# Mutational analysis of a minibinder against a Streptomyces peptidase

The target was a peptidase from Streptomyces.

Target sequence, possibly a single domain: MSVENESSQVQSLSGDAGPTFPTAPGYRVNVRSGPGTNYPIIDSIPAGGYVTIRCQCSGTTVSGPYGTTDLWDCVGNGRFVSDAYVHTGSDGYVAPHCG

Starting minibinder: MSLREKREFLIDLEPYLQKMPLTRKKVEKYWRVLEEIMREVGYSRGEAERYRRRILRLLEEGREEEAFIVLSQLMDKMKRRLERLIEEERRRSS

The two are predicted to dock like this:
């Protein structure tokens, strides 16, 4: 579920969730149960989607429209996508390390 | 191609296949190489043909998302088998 950050006492969607970013235009994105292609695909995000990154960690290497990287984004409980498909505008971490 | 080159081929093909839409033309364009890799990692010719038919039939029925998931899961299994073979080769060399 998409979420937003927030400061309000009543966090609307999930004020404690991390920042939200678009996924690569024109690409669907595999959602996996862990940070790597060695984890099963459990869902996919249609092209034109968004993700809220809760935390990030290293995993298997993926090549995508934003480059080749081993960075993975946790976007939900047990839900991970490769950062190679997420337009964060940064090569580094934009959310806390997982774990 | 070496085992490592086959793994890199699958990694490099991934973004092309993830770009919308998945079509019969895309699947058929790369199927010969995919089948070659499948056979090397232990799939029979019959198993490979069953995967091909399943994916193309889903596309024909307009079930593109399901076809994409089947193909992606297959490529992941292929990569995992390649990774195991690569590790076995490395251990035999050390």
């Amino acid at each position: 579920m998409s979420v937003e950050n927030e400061s309000s006492q009543v966090q609307s969607l999930s004020g404690d969730a991390g920042p939200t970013f678009p996924t690569a235009p024109g690409y669907r994105v595999n959602v996996r149960s862990g940070p790597g292609t060695n984890y099963p695909i459990i869902d996919s995000i249609p092209a034109g989607g968004y993700v809220t990154i809760r935390c990030q960690c290293s995993g298997t290497t993926v090549s995508g429209p934003y480059g080749t990287t081993d960075l993975w984004d946790c976007v939900g409980n047990g839900r991970f996508v490769s950062d190679a498909y997420v337009h964060t505008g940064s090569d580094g971490y934009v959310a806390p390390h997982c774990g | 191609m070496s085992l490592r080159e086959k793994r890199e081929f699958l990694i490099d093909l991934e973004p092309y296949l993830q770009k919308m839409p998945l079509t019969r033309k895309k699947v058929e364009k790369y199927w010969r190489v995919l089948e070659e890799i499948m056979r090397e990692v232990g799939y029979s010719r019959g198993e490979a043909e069953r995967y091909r038919r399943r994916i193309l039939r889903l596309l024909e029925e307009g079930r593109e998302e399901e076809a994409f998931i089947v193909l992606s899961q297959l490529m992941d299994k292929m990569k995992r088998r390649l990774e195991r073979l690569i590790e076995e080769e490395r251990r035999r060399s050390s």

Every structure and binding outcome described here came from computation, and none was measured experimentally.

## 1. E14S and E64F

With E14S in the binder's first helix and E64F in its fourth, the target was predicted to find it a looser partner. Neither the starting design nor this variant could be placed reliably on the target, so contacts offered no explanation, and the two mutations could not be judged separately. The starting design remained the current lead.

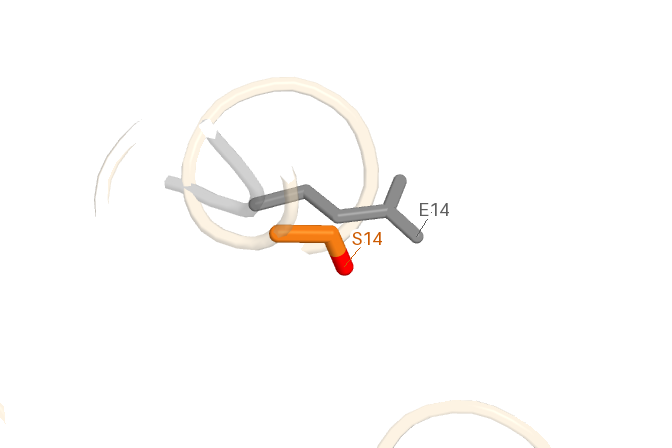
E14S, with the old binder laid onto the new pose, the old side chain gray and the new one orange; target residues, blue in these close-ups, are too distant to be drawn. Each close-up shows one of several predicted models, with close polar atoms joined by dashes; the text follows the consensus of the predictions, so the two can differ.

## 2. F68Q

F68Q, in the fourth helix, made predicted binding deteriorate relative to the current lead. An aromatic ring gave way to a flexible polar amide, but the binding mode was uncertain both before and after, so no particular contact could be blamed. The mutation was dropped.

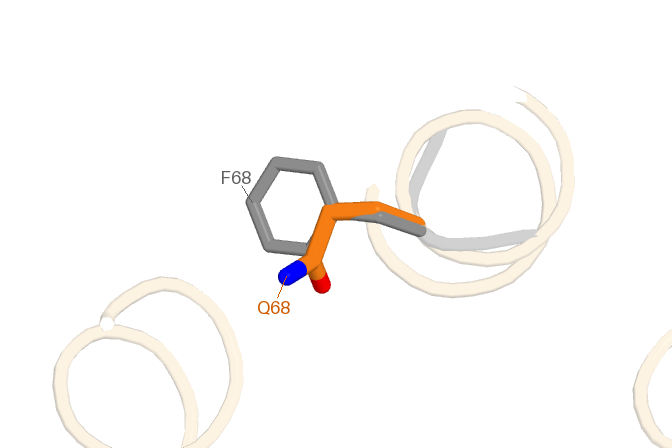
F68Q, with the old binder laid onto the new pose and no target residue near enough to draw.

## 3. P15H

With P15H, the binder was expected to bind more tightly, and this variant became the current lead. A credible pose appeared, although H15 itself only grazed the target's S63 and Y85. Proline lacks a backbone NH and constrains a helix, so its removal may have helped the first helix adopt a suitable shape.

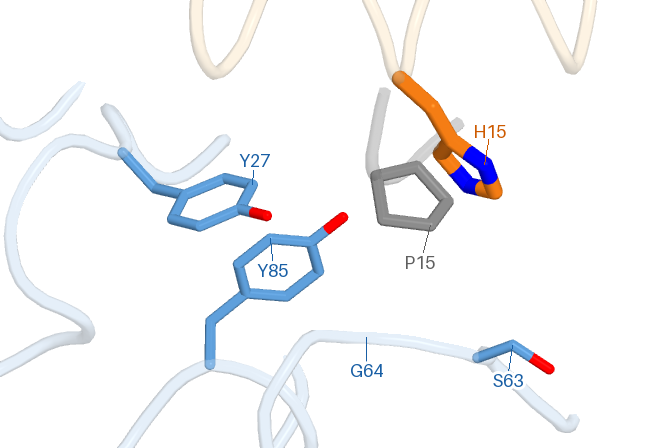
P15H beside target residues Y27, S63, G64 and Y85.

## 4. F68Y

Once edited by F68Y, the binder was predicted to bind more strongly, and the mutation was carried forward. F68 had rested against the target's R28 and S44. Tyrosine preserved this packing and added a hydrogen bond to the target's N30, which probably explained the gain. Elsewhere, the binder's I69 lost contact with the target's S44, while its K79 no longer lay near the like-charged R32 of the target.

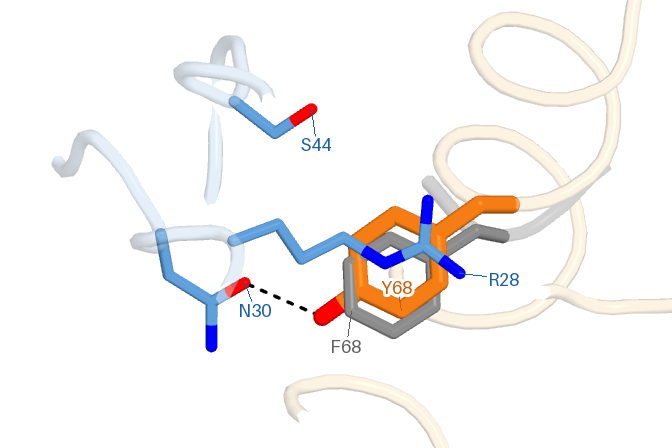
F68Y with target residues R28, N30 and S44.

## 5. Q18N

The Q18N variant engaged the target far less strongly in the model than the current lead did, and was discarded. Q18, in the first helix, had lain against the target's R28 and Y85, hydrogen bonding to Y85 and, through both side chain and backbone, to the R28 backbone. Asparagine kept the backbone pairing and the bond to Y85 but lost the rest, apparently because it was too short. The binder's E65 also lost its hydrogen bond to the target's S44.

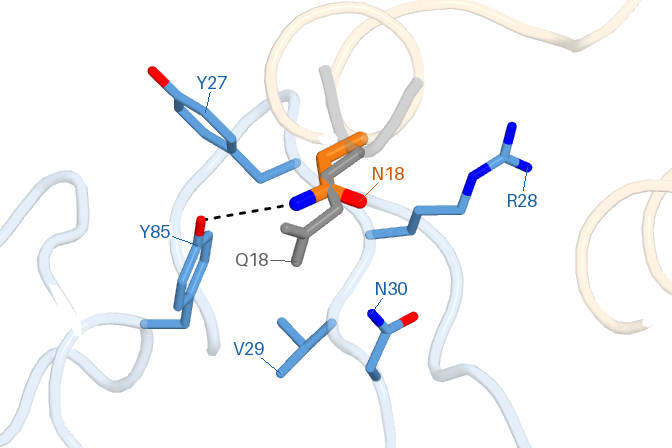
Q18N with target residues Y27, R28, V29, N30 and Y85.

## 6. I69Q

Engineering I69Q into the binder gave the target a much looser predicted partner. I69, in the fourth helix, had leaned against the target's D43, and with glutamine no dependable pose remained. Although D43 is charged, the compact nonpolar isoleucine seemed to fit against this strand better than a mobile amide. I69 was retained.

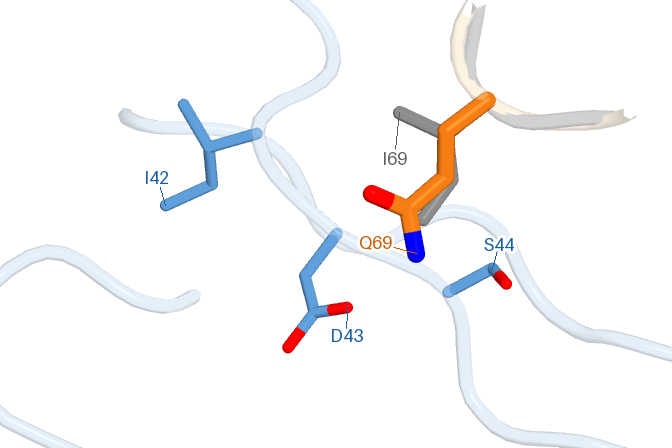
I69Q, laid onto the earlier design's pose, with target residues I42, D43 and S44.

## 7. Q18L

Under Q18L, predicted binding fell sharply from that of the current lead. The glutamine's contacts with the target's R28 and Y85 gave way to a complex that could not be modelled with confidence. Leucine is shorter, branched and unable to hydrogen bond through its side chain, and this step alone could not show which difference mattered. It was not adopted.

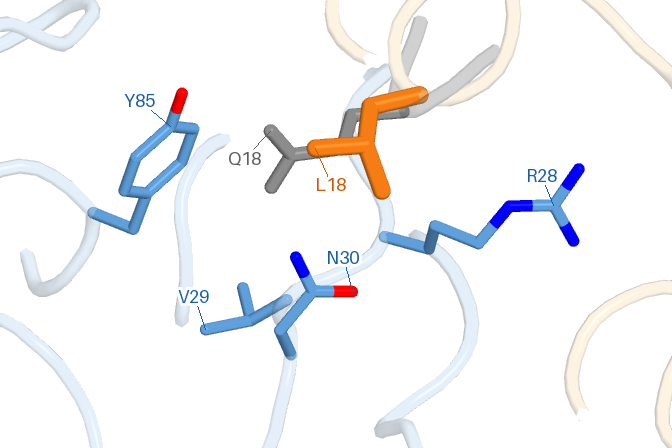
Q18L, laid onto the earlier design's pose, with target residues R28, V29, N30 and Y85.

## 8. Q18M

With Q18M, tighter binding was expected, and the variant became the current lead. Methionine maintained the backbone pairing with the target's R28 and the packing against R28 and Y85, while giving up the glutamine's side-chain hydrogen bonds. Those bonds were therefore dispensable. Since glutamine and methionine both outperformed asparagine and leucine, the site appeared to favor a long side chain without an early branch.

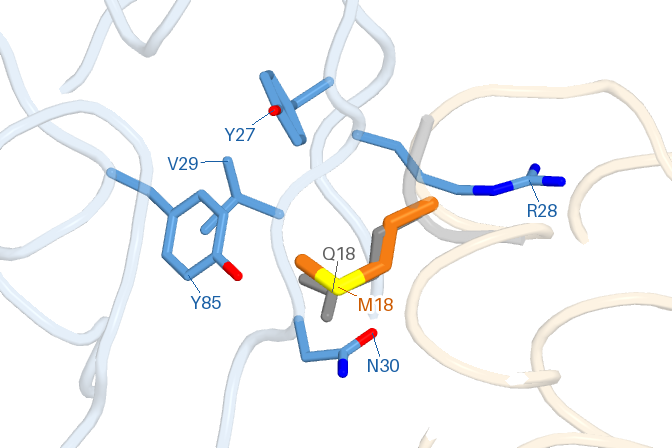
Q18M with target residues Y27, R28, V29, N30 and Y85.

## 9. L17A and Y68H

Edited by both L17A and Y68H, the binder was predicted to bind far less strongly, and neither mutation was kept. L17, in the first helix, had hydrogen bonded through its backbone to the target's R28, while Y68 had touched R28 and S44 and bonded to N30. The variant had no reliable pose. Alanine might have loosened local packing, or histidine might have fallen short of N30, but the effects could not be separated.

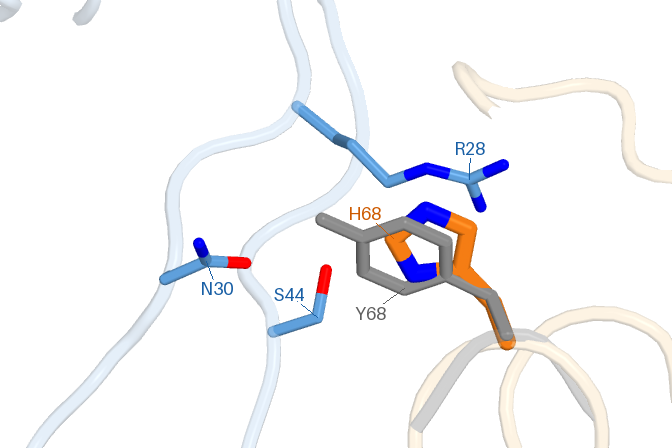
Y68H, laid onto the earlier design's pose, with target residues R28, N30 and S44.

## 10. E65K

The E65K variant was computed to engage the target much less strongly than the current lead, and was set aside. E65, in the fourth helix, had formed a salt bridge with the target's R28, hydrogen bonded to S44 and rested against P46. After the charge reversal, the binder could no longer be positioned with confidence. In this sequence background, giving up those interactions apparently went uncompensated.

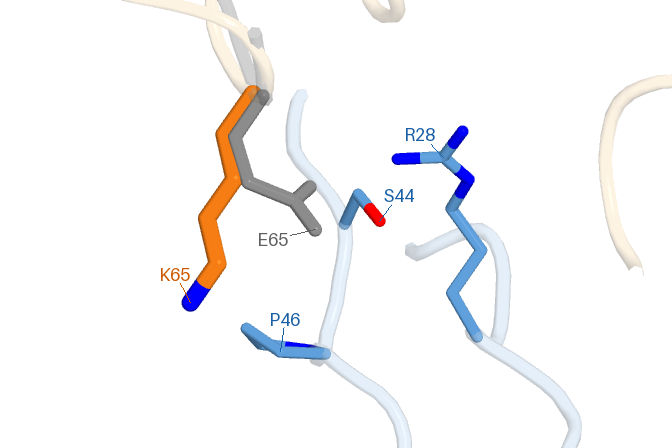
E65K, laid onto the earlier design's pose, with target residues R28, S44 and P46.

## 11. S93R

With S93R built in, the target was predicted to find the binder an essentially unchanged partner. Neither serine nor arginine made lasting contact from this position at the end of the fourth helix, consistent with the lack of effect. The current lead stood.

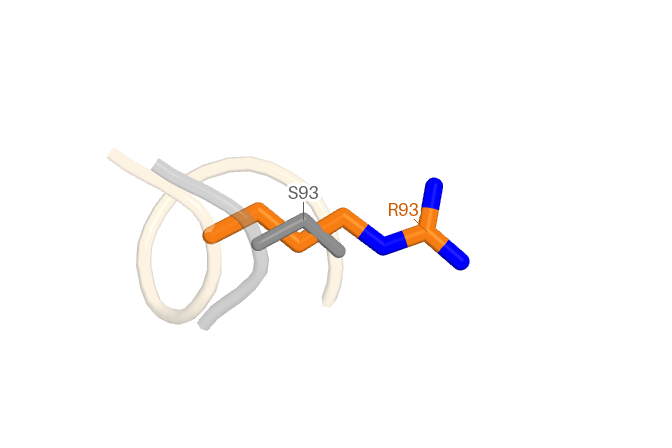
S93R, with the old binder laid onto the new pose and no target residue within drawing distance.

## 12. K26E and E65K

Under K26E and E65K together, predicted binding improved, and both passed into the current lead. K65 exchanged the glutamate's contacts with the target's R28, S44 and P46 for a salt bridge to D43. The binder's E14 lost a salt bridge to the target's R32, and its D76 stopped packing against the target's I41.

Comparison with step 10 showed that K26E changed how E65K fared, yet position 26, in the second helix, made no persistent target contact with either side chain. The contacts thus did not explain the rescue. One possibility was charge balance, since the opposing substitutions left the binder's net charge unchanged. K26E was not tested alone.

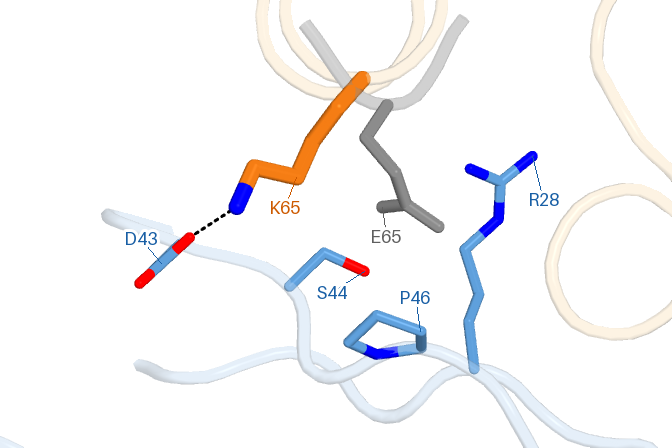
E65K with target residues R28, D43, S44 and P46.

## 13. E64W

With E64W, the binder was expected to bind far less tightly, so glutamate was retained. E64, in the fourth helix, had formed a salt bridge with the target's R28, whereas tryptophan found no stable contact. An arginine can stack against an aromatic ring, but here it seemed to need the negative charge, perhaps especially now that the binder's E65 was gone.

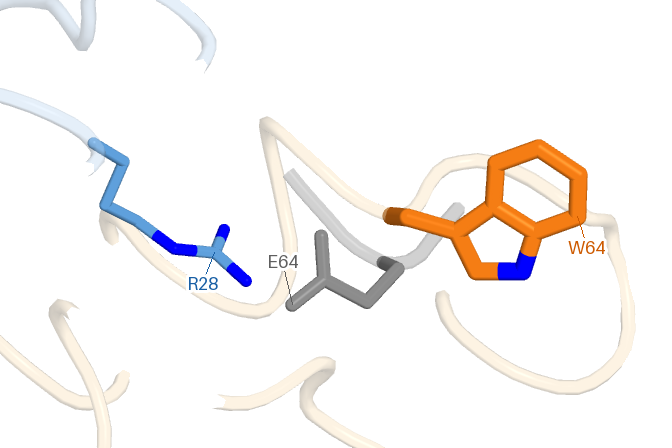
E64W with target residue R28.

## 14. K6M

After K6M, the binder was predicted to bind about as strongly as before. Position 6, early in the first helix, had no sustained contact with the target as either lysine or methionine, which probably explained why removing its charge mattered little. The mutation was not carried forward.

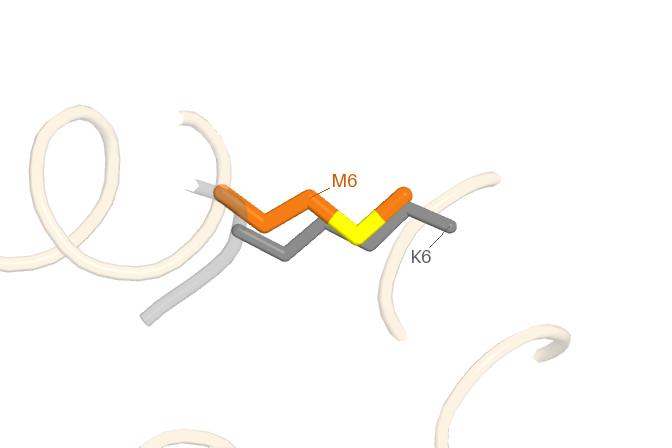
K6M, with no target residue close enough to be shown.

## 15. S93R

The S93R variant, now made from the lead of step 12, engaged the target in the model about as strongly as that lead did. Both side chains again stayed clear of the interface, and serine was kept.

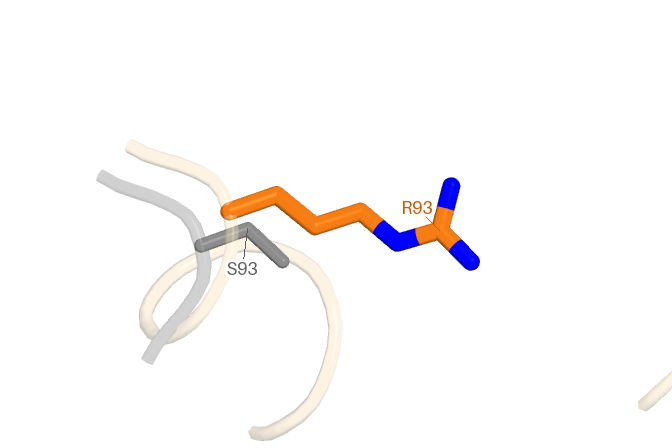
S93R, with no target residue near enough to appear.

## 16. L22Q

Introducing L22Q left the target with much the same predicted partner. In the loop after the binder's first helix, leucine and glutamine alike only brushed the target's R28. The binder's M20 lost its backbone hydrogen bond to R28, seemingly at little net cost. The current lead was unchanged.

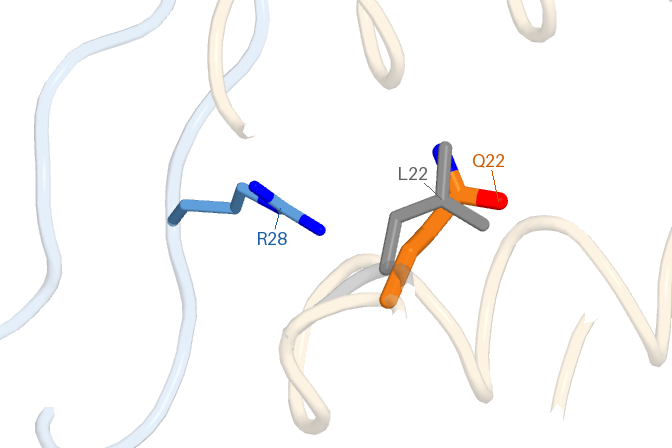
L22Q with target residue R28.

## 17. Y68F

Under Y68F, predicted binding deteriorated greatly relative to the current lead. Phenylalanine still lay against the target's R28, but both the hydrogen bond to N30 and the packing against S44 disappeared. This reversal of step 4 supported the inference that the tyrosine hydroxyl anchored the ring, and Y68 stayed.

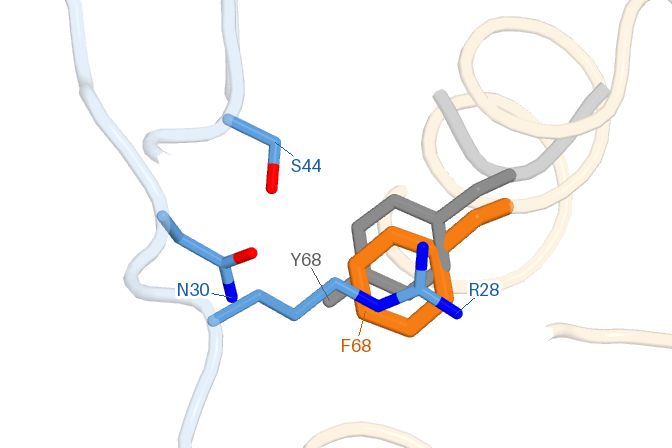
Y68F with target residues R28, N30 and S44.

## 18. E64Y

With E64Y, the binder was expected to bind less tightly, and the mutation was rejected. Like tryptophan, tyrosine gave up the salt bridge to the target's R28 and established no lasting replacement. The penalty was smaller, for reasons the contacts did not reveal, but both results suggested that an acid suited this position.

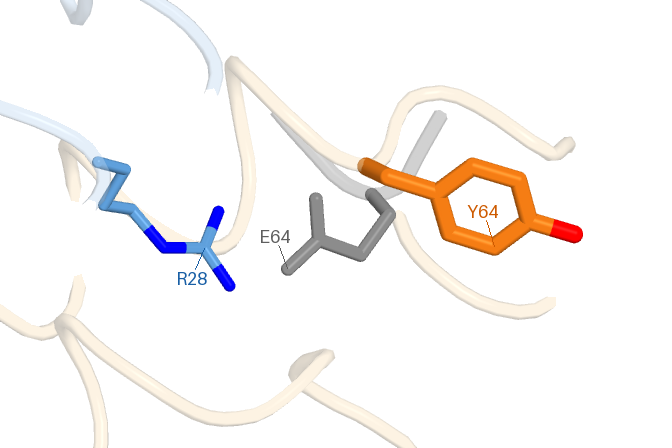
E64Y with target residue R28.

## The resulting design and the target's preferences

The best design overall was that of step 12, carrying P15H, Q18M, K26E, E65K and F68Y. It was predicted to bind far better than the starting design, through a confidently modelled interface.

Final minibinder: MSLREKREFLIDLEHYLMKMPLTRKEVEKYWRVLEEIMREVGYSRGEAERYRRRILRLLEEGREKEAYIVLSQLMDKMKRRLERLIEEERRRSS

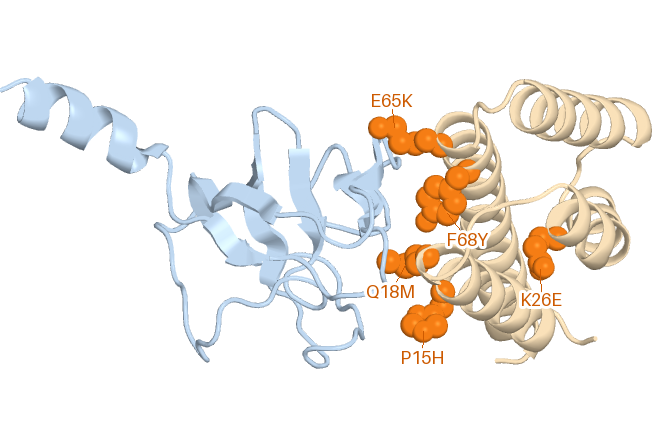
The whole final complex, with the target pale blue, the binder pale orange and side chains that differ from the start as orange spheres.

The predictions favored a binder that surrounded the target's loop residue R28. The binder's L17, M18 and M20 hydrogen bonded to it through their backbones, while M18 and Y68 packed against it and E64 supplied the opposite charge. Nearby, the binder's K19 rested against the target's Y27, and its E14 bonded to the target's N30. Along the fourth helix, K65 and I69 met the target's D43, Q73 bonded to the backbone of the target's I41, and D76 paired with the target's R32. The side chains at 19, 20, 73 and 76 were never varied, so their importance remained untested.

Among the tested binder positions, the predictions favored long, unbranched methionine at 18 to span the target's R28 and Y85, glutamate at 64, tyrosine at 68 to reach the target's N30, and nonpolar isoleucine at 69. Histidine was preferred to proline at 15, and lysine at 65 was favored only alongside glutamate at 26. The substitutions at 6, 22 and 93 made little difference. The predictions argued against shorter or branched side chains at 18, aromatic rings at 64, glutamine at 69, loss of the hydroxyl at 68, and reversal of the charge at 65 on its own.